Mutating a minibinder against a Streptomyces ANTAR domain-containing protein

The target was an ANTAR domain-containing protein from Streptomyces: MELLREREQLRQAMQEQPVIDMACGVLMVGFACDLREAKSLLAAVAGRADASVREVAEAVASAARGKPLPELLQEHLVTAARARQTGRT

The starting binder was: SLPSLYFDIMFSMAGIVKAAGPSAEDVATISEKLKKLADLMLGTDDDEATDEDFDEIEEEIRKLYAFVKEKLPDYFDEEKLQEFLRKLREER

Co-folded model of the target and the binder:
Amino acid sequence: MELLREREQLRQAMQEQPVIDMACGVLMVGFACDLREAKSLLAAVAGRADASVREVAEAVASAARGKPLPELLQEHLVTAARARQTGRT
Amino acid sequence: SLPSLYFDIMFSMAGIVKAAGPSAEDVATISEKLKKLADLMLGTDDDEATDEDFDEIEEEIRKLYAFVKEKLPDYFDEEKLQEFLRKLREER
């Protein structure tokens, strides 16, 4: 519990990370979610793909520039987005 | 594929939102339209999508771009709209 809160605070201290902010904005718009949910989506995808949040965010930002999103990340993002749409309160 | 096309549209809209800086209300409208497209384009396998599914997707893409044309005319790109519609027809 406290470790998750401390990780969230560390992420906020790294707010000079433009690629993560860009990726969050993209997800907020695309899935109609807030910043907290966008960060949670990135973390969930990163965890399932065994990749860092930065690596996922870079892939999302590169996709905004026309590079295809890697298929594995796309599958995890679809899964996470569907779960939020069907099971969220 | 439909998921790939959805992400192309989503990323195009995200670029417009960042560049134009629309009102919170207009961002919410764009976001709701993108969410509906996500439900349609990510919820069904390409191989199982019907003609009705493709017609609904096309209609929602046109509604999204009509909103951009109305609210953010400087950022409306007819060529991009036609490119997305062509790609959608190629998926059919």
């Amino acid at each position: 519990m406290e470790l998750l809160r401390e990780r969230e605070q560390l992420r906020q201290a790294m707010q000079e990370q433009p690629v993560i902010d860009m990726a969050c904005g993209v997800l907020m718009v695309g899935f109609a979610c807030d910043l907290r949910e966008a960060k949670s989506l990135l973390a969930a995808v990163a965890g399932r793909a065994d990749a860092s949040v930065r690596e996922v965010a870079e892939a999302v930002a590169s996709a905004a520039r026309g590079k295809p999103l890697p298929e594995l990340l796309q599958e995890h993002l679809v899964t996470a987005a569907r779960a939020r749409q069907t099971g969220r309160t | 594929s439909l998921p790939s096309l959805y992400f192309d549209i989503m990323f195009s809209m995200a670029g417009i939102v960042k560049a134009a800086g629309p009102s919170a209300e207009d961002v919410a409208t764009i976001s709701e339209k993108l969410k509906k497209l996500a439900d349609l384009m990510l919820g069904t396998d390409d191989d199982e999508a019907t003609d009705e599914d493709f017609d609904e997707i096309e209609e929602e893409i046109r509604k999204l771009y009509a909103f951009v044309k109305e609210k953010l005319p400087d950022y409306f790109d007819e060529e991009k709209l036609q490119e997305f519609l062509r790609k959608l027809r190629e998926e059919r």

Every structure and outcome here was predicted by computer, with nothing measured in an experiment.

When we made F7V in the binder, predicted binding stayed about the same, so the starting design remained the parent sequence. Phe7, on the binder's first helix, had rested against the target's Gln74, Leu77 and Val78. Valine reached only Gln74, but the binder's Phe11 picked up Leu77 and its Met10 picked up Phe31, which may have compensated.

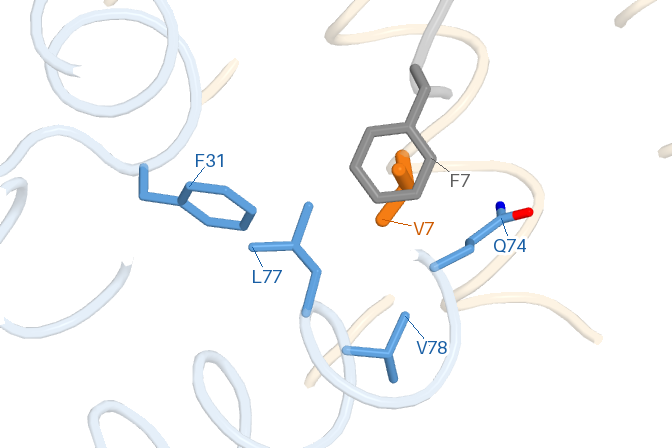
F7V near target Phe31, Gln74, Leu77 and Val78, with the old side chain in gray, the new one in orange and the target's residues in blue. Dashes in these pictures mark polar contacts in a single prediction; the text goes by what most predictions agree on, which may be fewer bonds.

With F7Y and S31F applied, binding was predicted to weaken sharply, and we kept the parent sequence. Ser31, on the binder's second helix, had hydrogen-bonded to the target backbone at Met28 and Val29, which phenylalanine's side chain cannot do. The mutant had no reliable docked structure, and either mutation could have been responsible.

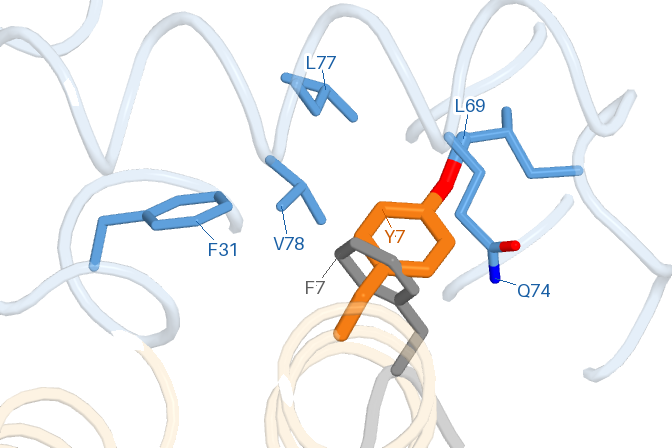
F7Y with target Phe31, Leu69, Gln74, Leu77 and Val78.

Y6Q with S31L presumably made a binder inferior to the parent sequence, and was dropped. The binder's Tyr6 had hydrogen-bonded to the backbone of target Gly30 and leaned on Phe31. Glutamine lacks that ring and leucine lacks serine's hydroxyl, so two anchors may have gone together, though the mutant's placement was uncertain.

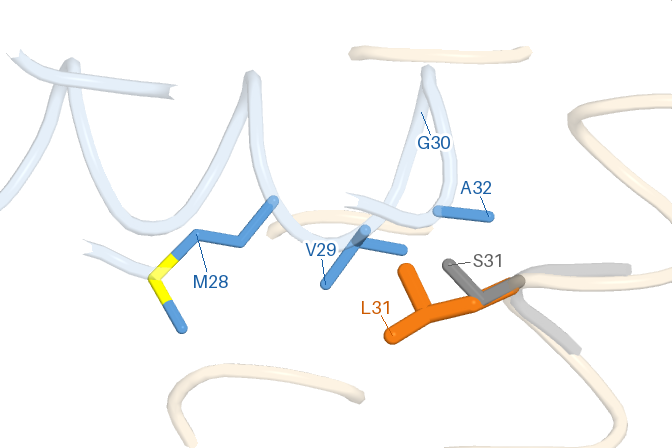
S31L, laid onto the earlier design's pose, with target Met28, Val29, Gly30 and Ala32.

In terms of predicted binding, F11L with S31V was a step backward, and we set it aside. The binder's Phe11 had covered a hydrophobic patch of target Val26, Val60, Ala63 and Ala64. Leucine might underfill it, and valine again removed the hydroxyl at 31, but no dependable complex emerged to show which mattered.

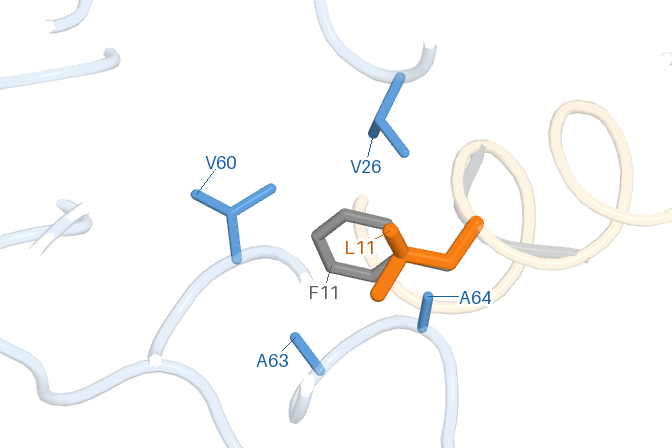
F11L, laid onto the earlier design's pose, with target Val26, Val60, Ala63 and Ala64.

As I read the prediction, P3N with F7Y was a loss for binding, leaving the parent sequence in place. The binder's Pro3 had only grazed target Gln74, and the mutant could not be placed reliably. Both mutants containing Tyr7 had now lost ground, so its hydroxyl perhaps sat badly near target Leu77 and Val78, though it was never tested alone.

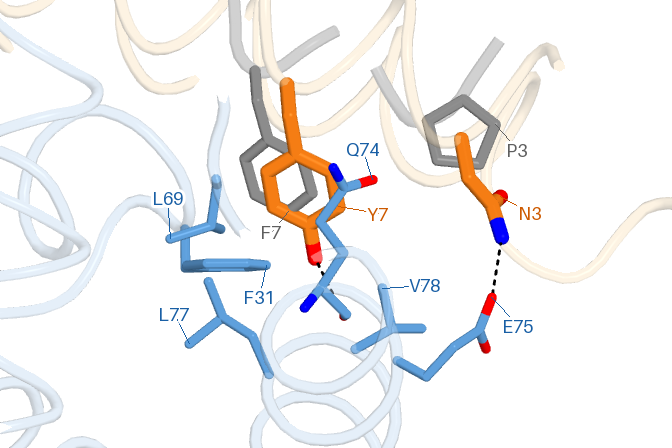
F7Y and P3N with target Phe31, Leu69, Gln74, Glu75, Leu77 and Val78.

When we made M10D and D45P, predicted binding went down, and neither was kept. The binder's Met10 had lain against target Val26 and Gly30, while its Asp45 sat in a loop without lasting contact. The new docking was uncertain, but burying a charge on that nonpolar surface would plausibly be costly.

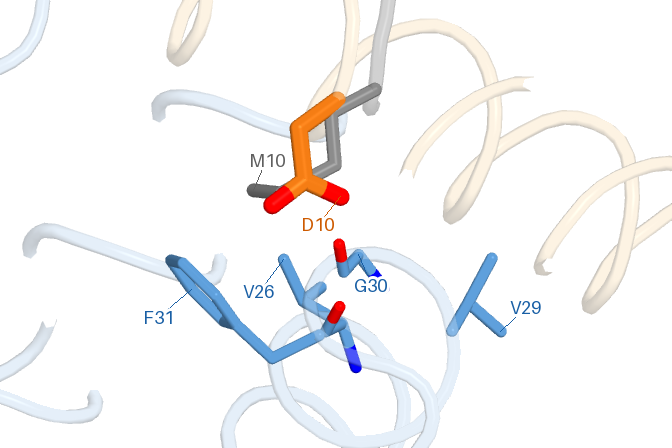
M10D with target Val26, Val29, Gly30 and Phe31.

With P3F and G43R applied, binding was expected to weaken, so the parent sequence stood. The binder's Pro3 and Gly43 had merely brushed target Gln74 and Arg82, respectively. Arginine beside arginine might repel, but with no trustworthy structure that remained a guess.

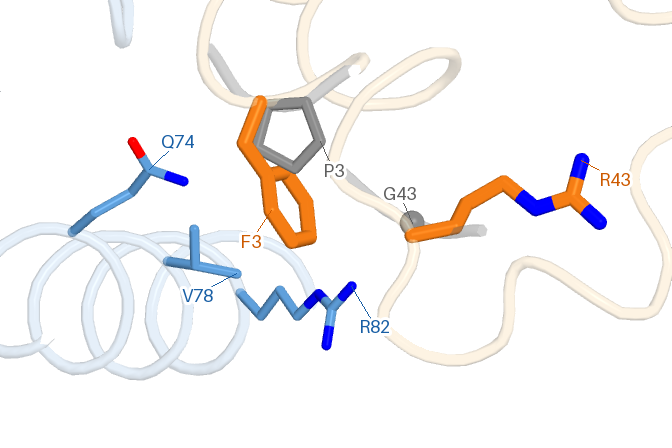
P3F and G43R, laid onto the earlier design's pose, with target Gln74, Val78 and Arg82.

P3W with D39N presumably left binding on par with the parent sequence, which we retained. Tryptophan spread over target Gln74, Glu75 and Val78, and asparagine preserved aspartate's hydrogen bond to target Gln85. There was evidently room for bulk at position 3, but the extra contact brought no net benefit.

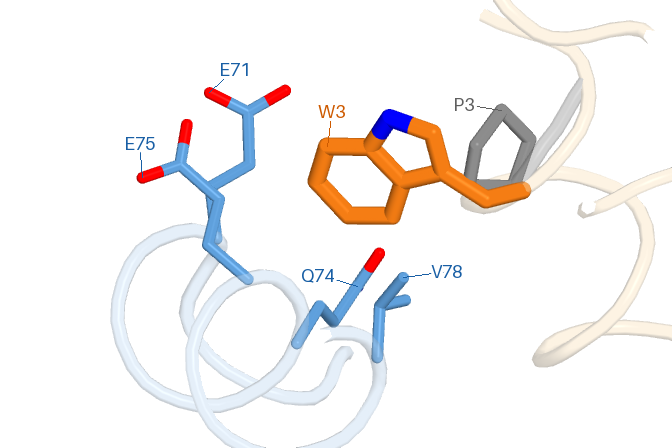
P3W, with the old binder laid onto the new pose, beside target Glu71, Gln74, Glu75 and Val78.

For predicted binding, F7L with M10Y was a long step backward, and was discarded without yielding a credible complex. Since the binder had tolerated valine at 7, I suspected that tyrosine was too bulky against target Val26 and Gly30, although the pair could not settle that.

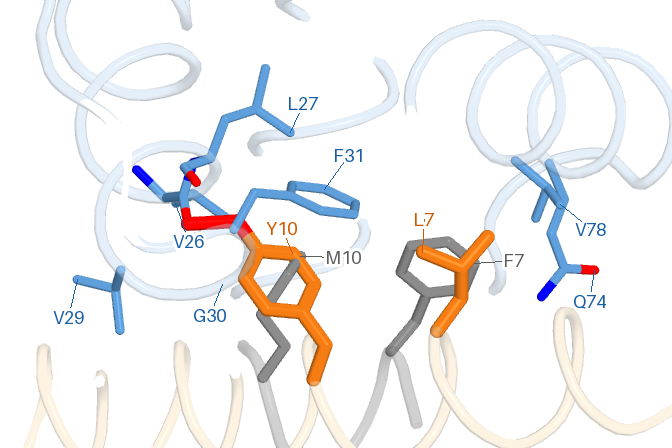
M10Y and F7L with target Val26, Leu27, Val29, Gly30, Phe31, Gln74 and Val78.

On my reading of the prediction, P3G was a large gain for binding, and this mutant became the parent sequence. Glycine itself only skimmed target Val78 and Arg82. However, the binder's Ser4 backbone and Asp8 gained hydrogen bonds to target Gln74, and its Phe7 reached Ala81. Removing the rigid proline ring probably let the start of the helix settle more closely.

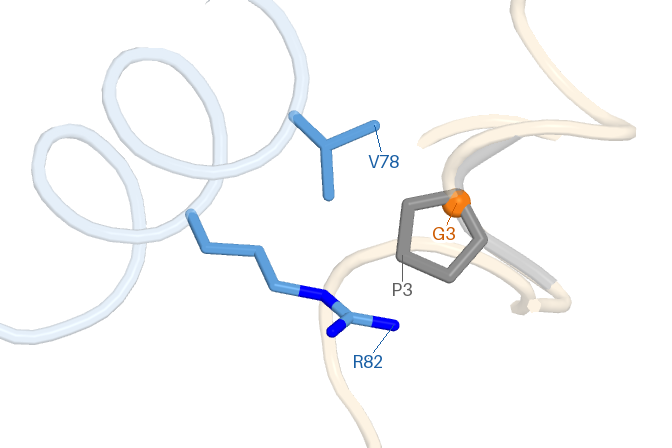
P3G, with the old binder laid onto the new pose, beside target Val78 and Arg82.

When we made F11L and L34A, predicted binding fell steeply, so we dropped both. The binder's Phe11 had by then been touching target Val26, Val60, Ala63, Leu69 and Leu77, and its Leu34 had covered Val29 and Gly30. Shrinking both likely cost hydrophobic packing, though the mutant found no convincing placement.

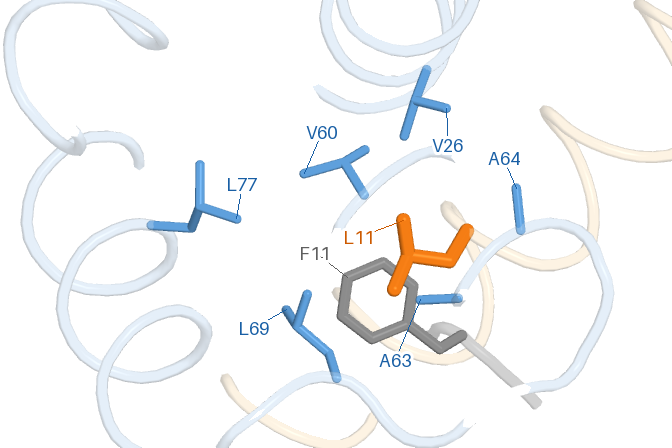
F11L with target Val26, Val60, Ala63, Ala64, Leu69 and Leu77.

With K18Q and E91L applied, binding was expected to persist about unchanged, and the parent sequence stayed. The binder's Lys18 had rested on target Met22, whereas glutamine only brushed Met22, Val26, Ala64 and Arg65. Position 91 made no lasting contact either way. A salt bridge appeared between binder Asp45 and target Arg82, without overall gain.

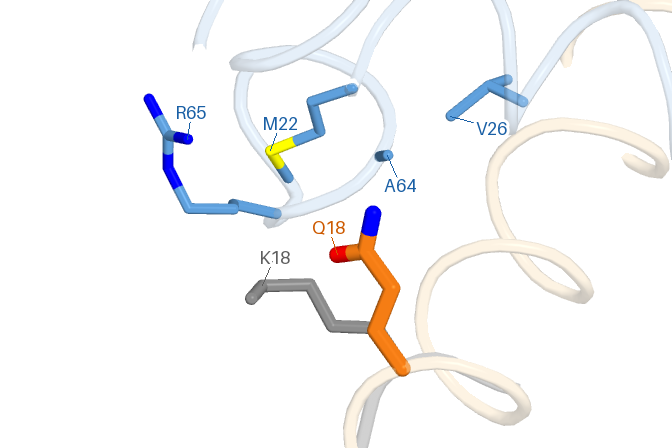
K18Q with target Met22, Val26, Ala64 and Arg65.

F11M with G15I presumably made binding far inferior to that of the parent sequence, and was rejected. Flexible methionine replaced the binder's ring on the hydrophobic patch, while isoleucine added bulk where glycine had just grazed target Ala64. Poorer packing or crowding could have explained it, but the docking was too uncertain to tell.

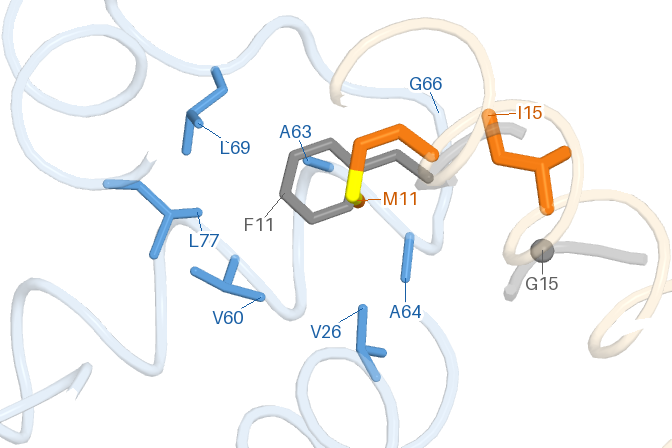
F11M and G15I with target Val26, Val60, Ala63, Ala64, Gly66, Leu69 and Leu77.

In terms of predicted binding, S31T alone was a major step backward, and was not kept. The binder's Ser31 had nestled against target Val29 and hydrogen-bonded to its backbone. Threonine retains a hydroxyl, yet gave no reliable complex. I inferred that space was tight here, which also fitted the losses with phenylalanine, leucine and valine.

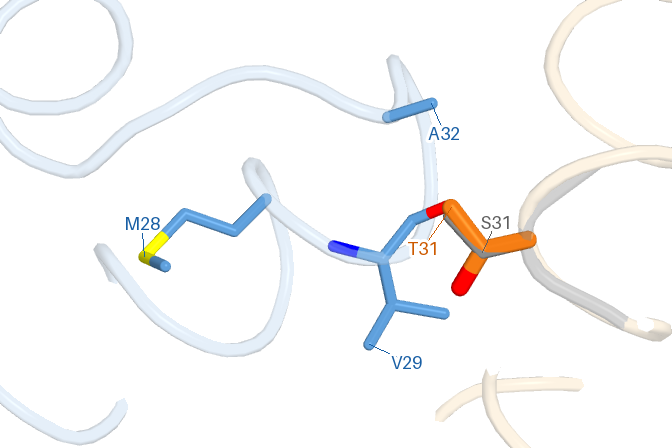
S31T, laid onto the earlier design's pose, with target Met28, Val29 and Ala32.

To me, the prediction made L2Y with K35R a loss for binding, so the parent sequence held. Binder position 2 had no lasting contact before or after. Arg35 kept lysine's packing on target Phe31 and Ala32 and added a hydrogen bond to the Phe31 backbone. It also came close to target Arg88, and that repulsion may have outweighed the bond.

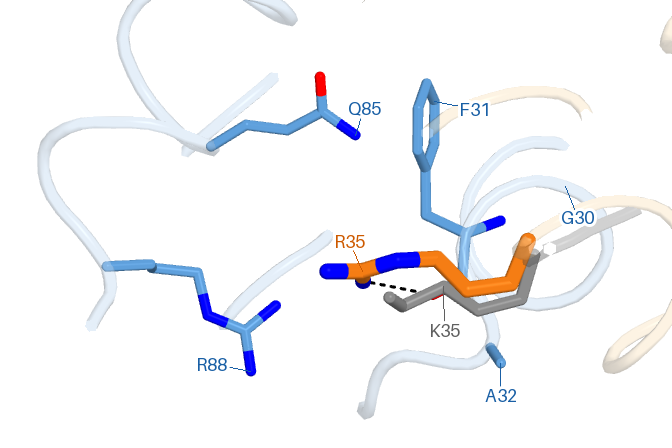
K35R with target Gly30, Phe31, Ala32, Gln85 and Arg88.

When we made S4K and K18M, predicted binding went up, and this mutant became the parent sequence. The binder's Lys4 gave up serine's side-chain hydrogen bond to target Gln74 but kept the backbone one, and formed salt bridges with Glu71 and Glu75. Met18 packed against target Ala64, where lysine had touched Met22. Both charge pairing and nonpolar packing could have helped.

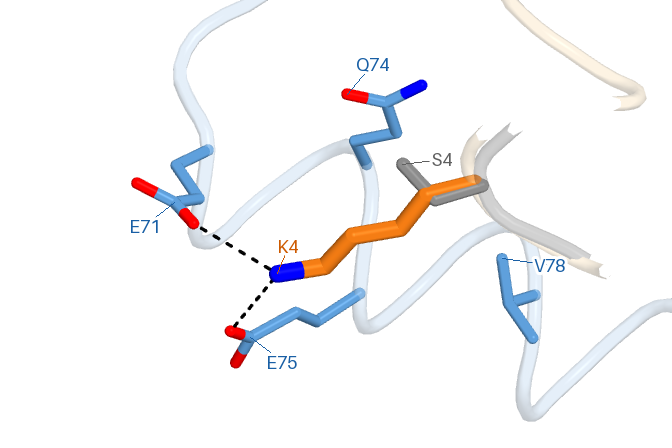
S4K with target Glu71, Gln74, Glu75 and Val78.

With S12F and A24P applied, binding was expected to stay much the same, and we carried neither forward. Neither binder position held a steady contact with the target before or after, which probably explained the indifference.

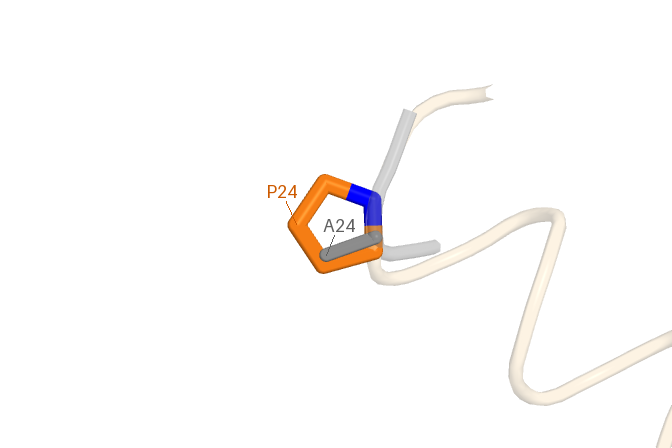
A24P, with no target residue close enough to be drawn.

M10L with A38S presumably made a binder superior to the parent sequence, and took its place. Leu10 kept methionine's contacts with target Val26 and Gly30. Ser38 stayed against target Phe31 and gained a backbone hydrogen bond to Gln85, while the binder's Phe11 lost Val60, Ala64 and Leu77. With contacts both gained and lost, I could not credit either mutation alone.

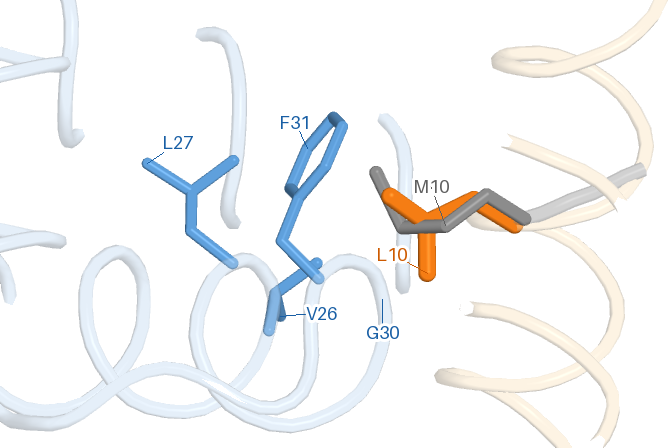
M10L with target Val26, Leu27, Gly30 and Phe31.

For predicted binding, L10Q with L42Q was a severe step backward, and was discarded. The binder's Leu10 had covered target Val26 and Gly30, and its Leu42 had packed against Phe31 and Arg82. Polar amides probably suited these packing sites poorly, though no dependable structure confirmed it.

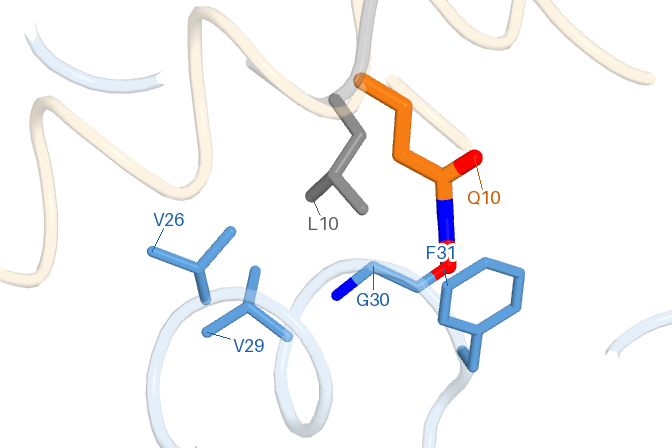
L10Q with target Val26, Val29, Gly30 and Phe31.

The best design therefore carried P3G, S4K, M10L, K18M and A38S. It had a confidently modelled interface and was predicted to bind far better than the starting binder.

Its sequence was: SLGKLYFDILFSMAGIVMAAGPSAEDVATISEKLKKLSDLMLGTDDDEATDEDFDEIEEEIRKLYAFVKEKLPDYFDEEKLQEFLRKLREER

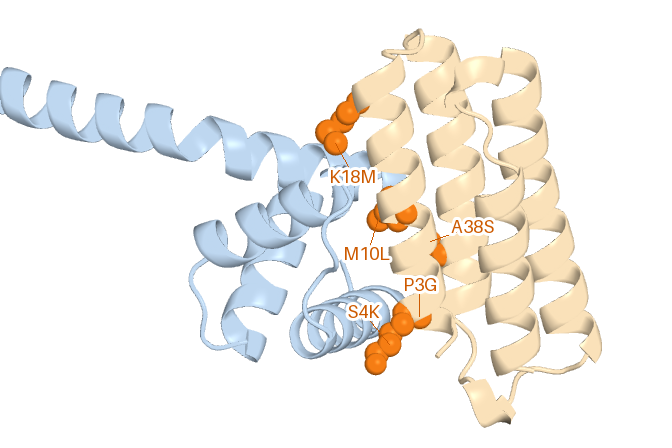
The whole final complex, with the target pale blue, the binder pale orange and the side chains that differ from the start as orange spheres.

So what did this target want? The predictions favored a hydrophobic face on the binder's first helix: Phe11 over target Val26, Ala63 and Leu69, leucine or methionine at 10 against Val26 and Gly30, and Phe7 by Leu77 and Val78, where valine was also tolerated. Around that face, they favored glycine at 3, Lys4 beside target Glu71 and Glu75, Tyr6 bonding to the Gly30 backbone, Asp8 bonding to Gln74, and Met18 against Met22 and Ala64. On the second helix, they favored a small serine at 31 against target Val29, leucines at 34 and 42 for packing, and Ser38 near Phe31 and Gln85.

The clearest thing to avoid was anything larger than serine at binder position 31. On the weaker evidence of paired mutations, the predictions also argued against polar or aromatic residues at 10, tyrosine at 7, losing the ring at 11, and bringing arginine close to the target's Arg82 or Arg88.